Scientist: The target is a bacterial HMA domain-containing protein.

Target sequence: MADYQFSLIIKTALMDHDHILDATDALGNAGCLDASIRGHADGMELLFERTASSLQVAISSAVSDVESAGYRVSRVQMEREAIPV

Starting binder: SLSEADIKEAAQKIKEFLERIRKEPLSEEAKKALDILIKFFDDIASGKPGEPIPMREMLEVIRVLSGDERFQKLKAEDPGYQEYLKAIAKRAQ

The two are predicted to dock like this:
């Protein structure tokens, strides 16, 4: 088991503050409590620090959590320093 | 399918609404929750990458504001925000 750091970019319609709070609640209930959230004009970003048996398991489980909450993941991002060698 | 300009405009409108409410007499807990949301939308409106907010902290913001009757009343009675909501509802049709 290791900690993996990566971001998921989520497509969302940013219509009002209730939309962001509803999304946060749904994502938290789906298991995204090990993430932090920020927004900017490209979309909503969830920054994960996830303990898993491999990077593949970390990312796939995070994508599954987000999509079970009803949101679409558009891309995965990693900083070079987070890539396991 | 919202453009970057549309998202920034929405964030600016939400920020302005929250700032109007922030000026009202509210509990310190509600003021803190509003400051978190104002910063979140300000970063979007300005195009800056925001500081990430831990999910647990955002869940606390939800708990505080959803349970704050004064905030909910001020939101329901804010004419600028209600006009904005009507405008985006028409756009979504």
């Amino acid at each position: 088991m290791a900690d993996y750091q990566f971001s998921l970019i989520i497509k969302t319609a940013l219509m009002d503050h209730d939309h962001i709070l509803d999304a946060t609640d749904a994502l938290g209930n789906a298991g995204c409590l090990d993430a932090s959230i920020r927004g900017h004009a490209d979309g909503m970003e969830l920054l994960f620090e996830r303990t898993a048996s491999s990077l593949q398991v970390a990312i796939s489980s995070a994508v599954s959590d987000v999509e079970s909450a009803g949101y679409r993941v558009s891309r995965v991002q990693m900083e070079r320093e987070a890539i396991p060698v | 399918s919202l453009s970057e300009a549309d998202i920034k405009e929405a964030a600016q409108k939400i920020k302005e609404f929250l700032e109007r409410i922030r000026k009202e007499p509210l509990s310190e807990e509600a003021k803190k929750a509003l400051d978190i949301l104002i910063k979140f939308f300000d970063d979007i409106a300005s195009g800056k990458p925001g500081e990430p907010i831990p999910m647990r902290e955002m869940l606390e913001v939800i708990r505080v504001l959803s349970g704050d009757e004064r905030f909910q009343k001020l939101k329901a009675e804010d004419p600028g925000y209600q006009e904005y909501l009507k405008a985006i509802a028409k756009r979504a049709q």

All structures and binding outcomes here are computer predictions, not measurements.

What does V61L do in the binder's third helix?

Colleague: It is predicted to be tolerated. Val61 only grazes target Leu21, and leucine makes no lasting contact, so the extra carbon seems to add little. The parent stays.

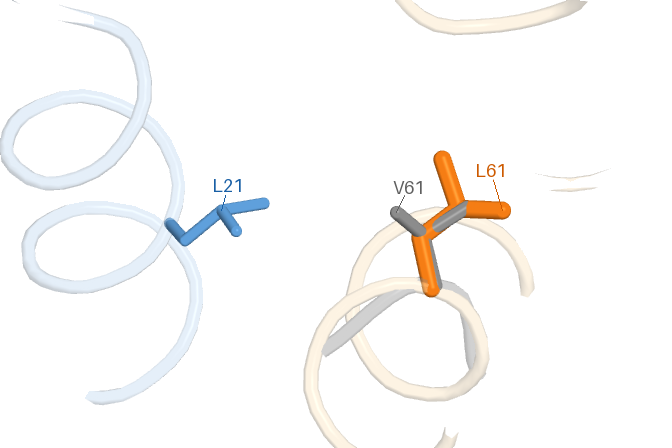
V61L beside target Leu21, with the old side chain gray, the new one orange and the target blue. In every panel, a dashed line is a polar contact in that particular model; the text goes by what most predictions agree on, which may be fewer bonds.

Scientist: And I53V, in the loop before that helix?

Colleague: It scores level with the parent and isn't kept. Both residues form a backbone-to-backbone hydrogen bond with target Ile37, which a shorter side chain leaves intact.

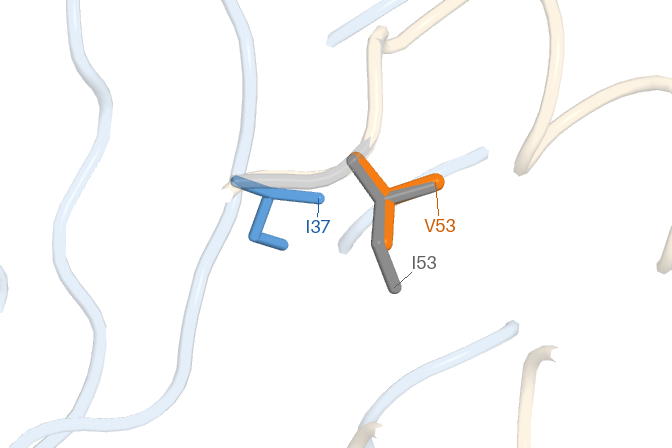
I53V with target Ile37.

Scientist: What about R56Y in helix 3?

Colleague: Predicted binding is about the same, so arginine stays. Arg56 rests against target Leu33 and tyrosine doesn't, suggesting that this contact is dispensable.

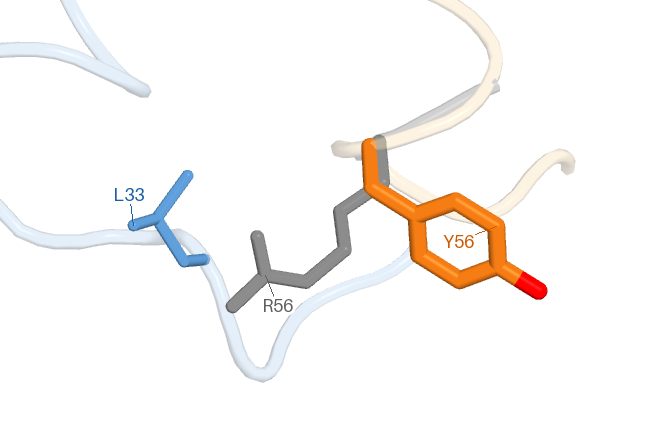
R56Y with target Leu33.

Scientist: Back in the loop, how does P54R fare?

Colleague: It is predicted to be tolerated, though it isn't carried forward. Proline and arginine alike only brush Ala35 and Ser36 on the target's strand.

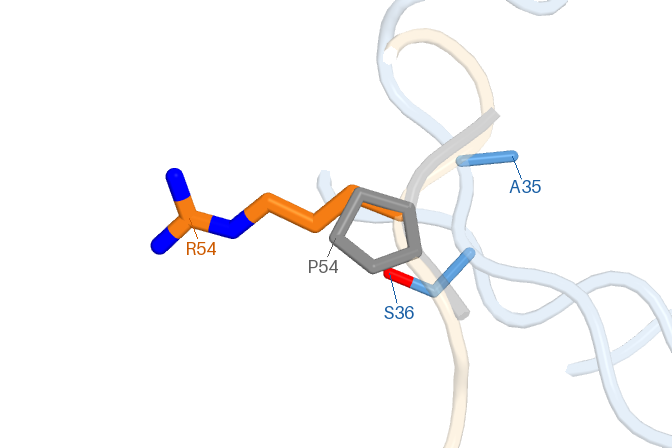
P54R near target Ala35 and Ser36.

Scientist: What happens with I7T+I14T in helix 1?

Colleague: This design is predicted to bind better and becomes the parent. Thr7 keeps isoleucine's contact with target Ala41, adds a hydrogen bond to its backbone and reaches target Met15. Ile14 lay against target Asp16 and His17, while Thr14 here keeps only His17. Elsewhere, binder Phe41 gains target Asp16, and binder Tyr84 and Ile88 lose Met15. Small hydroxyl-bearing residues may suit the polar groups at these sites, but neither mutation can be credited alone.

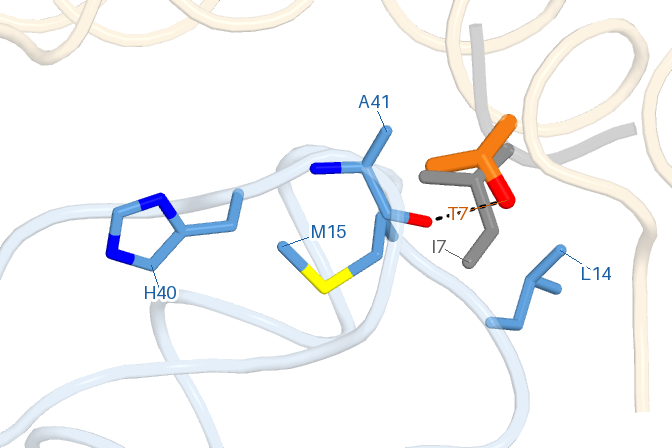
I7T among target Leu14, Met15, His40 and Ala41.

Scientist: And I62V in helix 3?

Colleague: It scores above the parent and is carried forward. Isoleucine meets Leu21, Thr24 and Asp25 on the target's helix, and valine keeps the first two. Trimming a carbon may help by withdrawing a nonpolar group from the charged aspartate. Binder Leu2 and Leu18 also pick up target Leu14 and His17, respectively.

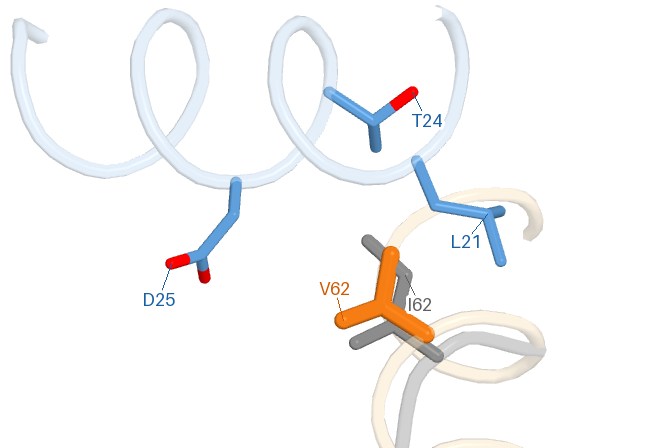
I62V with target Leu21, Thr24 and Asp25.

Scientist: How does R56F do on that parent?

Colleague: The prediction hardly moves, and the parent stands. Like tyrosine, phenylalanine gives up arginine's contact with target Leu33 at no apparent cost.

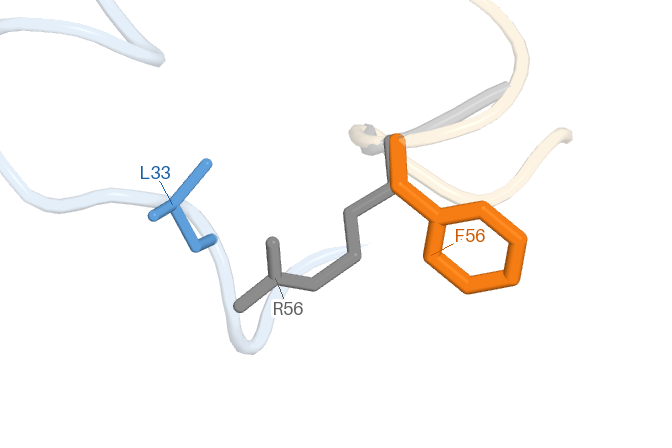
R56F with target Leu33.

Scientist: What about A30V in helix 2?

Colleague: It scores about even and isn't adopted. Neither residue holds a contact with the target. Binder Phe71 takes over from Phe17 and Leu18 against target His17, with no evident net benefit.

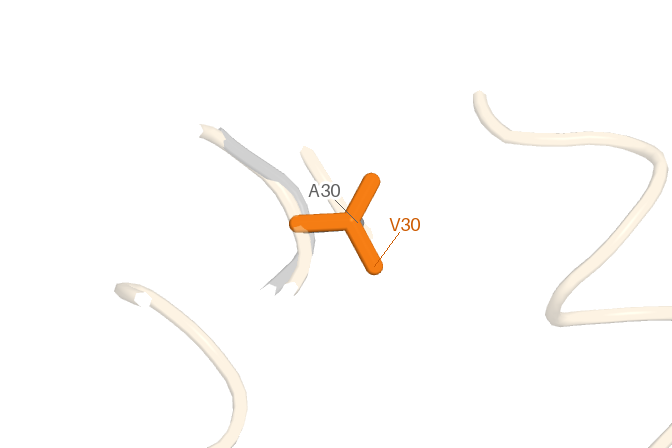
A30V, with no target residue near enough to show.

Scientist: And L59K+K90S, in helices 3 and 5?

Colleague: The pair is predicted to be damaging and is dropped. Lys59 retains leucine's contact with target Thr24 and adds Leu33, while position 90 makes no stable contact either way. Binder Leu2, Thr7 and Met55 lose target Leu14, Met15 and Cys32, respectively. A charge beside nonpolar Leu33 could be unfavorable, but the serine may contribute too.

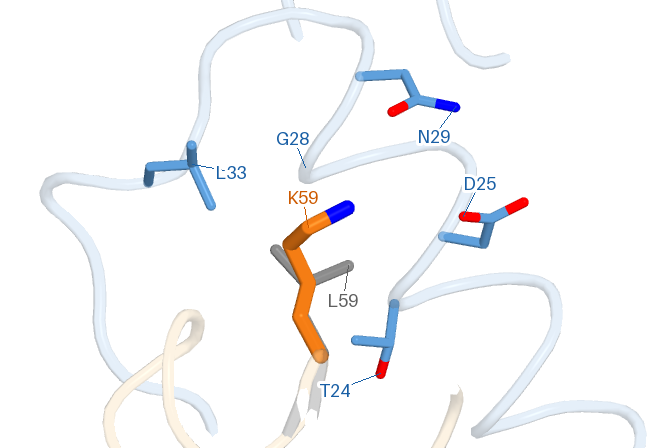
L59K with target Thr24, Asp25, Gly28, Asn29 and Leu33.

Scientist: What does T7M do in helix 1?

Colleague: It scores below the parent, so threonine stays. Thr7 nestles against target Met15 and Ala41 and hydrogen-bonds to the Ala41 backbone. Methionine loses that bond and only skims target Ala13, Ala41 and Gly43. The long nonpolar chain probably seats poorly here.

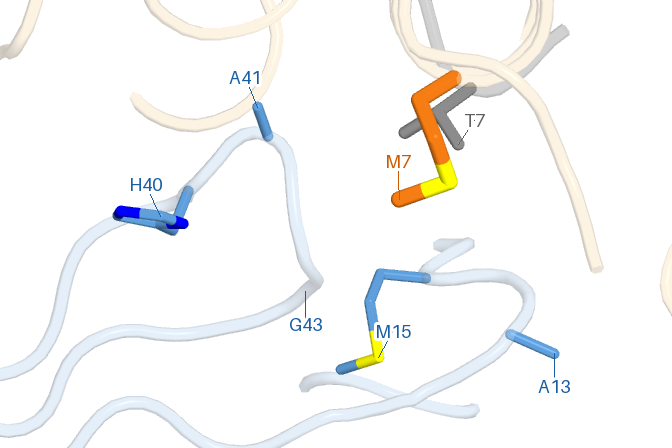
T7M among target Ala13, Met15, His40, Ala41 and Gly43.

Scientist: Further along that helix, how about F17H?

Colleague: That is predicted to be advantageous, and the design becomes the parent. Binder Phe17 leans against target His17. The new histidine keeps that contact and adds a hydrogen bond to it, although binder Tyr81 loses its own bond to the same residue. A ring that can both pack and hydrogen-bond plausibly suits this polar partner.

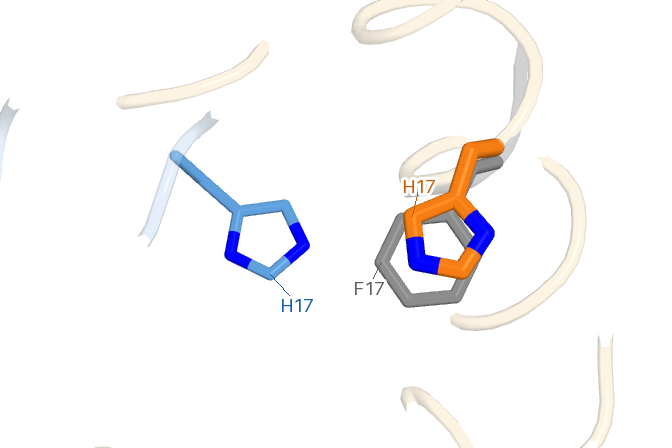
F17H facing target His17.

Scientist: And V64I in helix 3?

Colleague: Predicted binding is essentially unchanged, and valine stays. Neither side chain engages the target consistently.

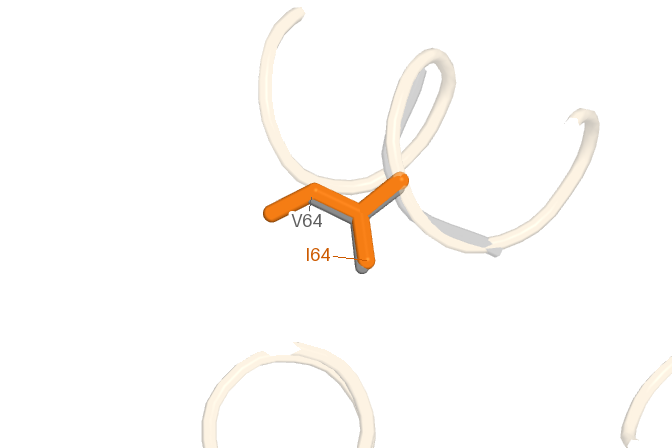
V64I, with no target residue within drawing range.

Scientist: What about I53R+Y81D, in the loop and helix 5?

Colleague: This design is predicted to bind worse and is set aside. Arg53 preserves the backbone bond to target Ile37, but Asp81 loses tyrosine's light touch on target Asp16 and His17. The bond between the two histidines goes, as do the contacts of binder Glu4 with target Ala41 and binder Pro52 with target Ser36. Asp81 might be repelled by target Asp16, though the two mutations' effects can't be separated.

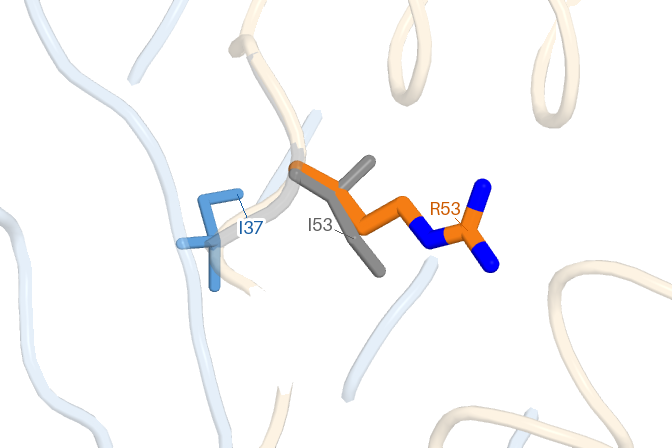
I53R with target Ile37.

Scientist: How does T14Q fare in helix 1?

Colleague: It is predicted to be damaging, so Thr14 remains. In this parent, threonine touches target Asp16 and His17. Glutamine keeps Asp16 and hydrogen-bonds to both the backbone and side chain of target His17. However, binder His17 loses its bond there, and binder Phe40 loses target Ile37. The longer residue may unsettle its neighbors by more than its new bonds repay.

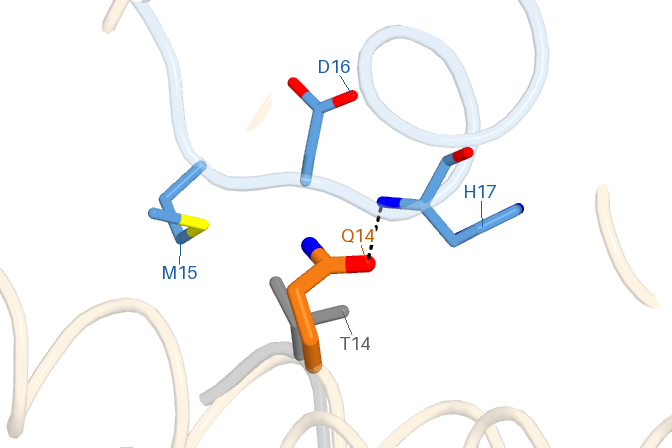
T14Q beside target Met15, Asp16 and His17.

Scientist: And E4V+M55I, in helices 1 and 3?

Colleague: Together they score on a par with the parent, which stays. Val4 touches target Ala41 as glutamate does. Met55 spans target Thr24, Gly28, Cys32, Leu33 and Ile37, whereas isoleucine sits against strand residues Ala35, Ile37 and Leu46. Both make the backbone bond to target Ala35. The bond between the histidines disappears here too, so its loss doesn't always bring a penalty.

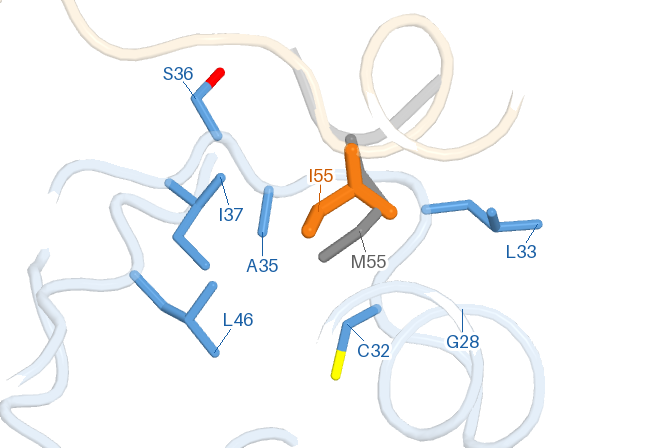
M55I with target residues including Gly28, Cys32, Leu33, Ala35, Ile37 and Leu46.

Scientist: What does T7E do?

Colleague: It is predicted to be tolerated, but isn't kept. Glutamate stays against target Ala41 without threonine's hydrogen bond, and binder Ile88 gains target Leu14. Since methionine also lacks that bond yet scores below its parent, staying close to Ala41 may matter more than the bond itself.

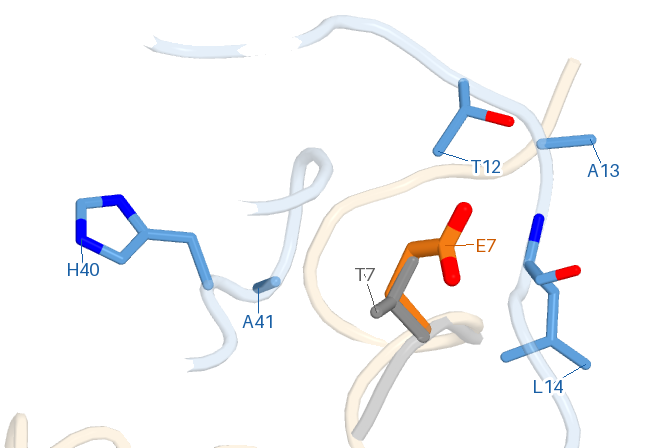
T7E among target Thr12, Ala13, Leu14, His40 and Ala41.

Scientist: Which design comes out best overall?

Colleague: The one carrying I7T+I14T+F17H+I62V, which is predicted to bind far better than the start, with a confidently modelled interface.

Its sequence: SLSEADTKEAAQKTKEHLERIRKEPLSEEAKKALDILIKFFDDIASGKPGEPIPMREMLEVVRVLSGDERFQKLKAEDPGYQEYLKAIAKRAQ

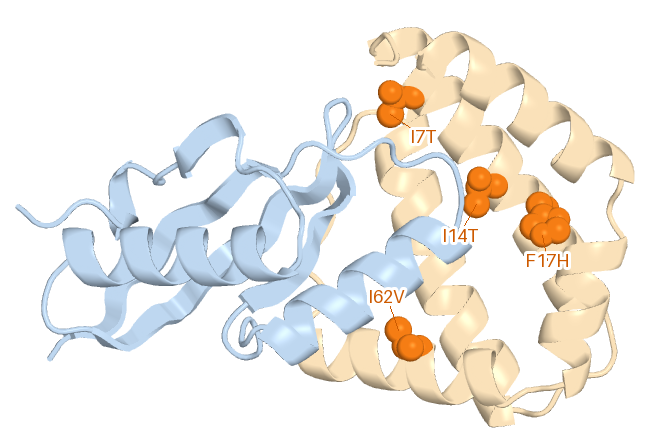
The final complex, with the target pale blue, the binder pale orange and side chains that differ from the start as orange spheres.

Scientist: So what does this target want from a binder?

Colleague: The predictions favor compact polar residues along helix 1: threonine at 7 by target Ala41, threonine at 14 by target Asp16 and His17, and histidine at 17 against that same target histidine. Binder Lys75 adds a salt bridge to target Asp18.

Nonpolar side chains carry much of the rest. Binder Phe40 and Phe41 cover target Ile20, while binder Met55, Met58, Leu59 and Val62 gather around target Thr24, with valine favored over isoleucine at 62. The backbones of binder residues 50, 53 and 55 hydrogen-bond to target Arg38, Ile37 and Ala35. The two phenylalanines, Gly50, Met58 and Lys75 are never varied, so their roles rest on modelled contacts alone.

The predictions disfavor methionine at 7, glutamine at 14, and the charge-altering pairs L59K+K90S and I53R+Y81D. They show little to gain from the mutations tried at 30, 54, 56, 61 and 64, where the new side chains scarcely reach the target.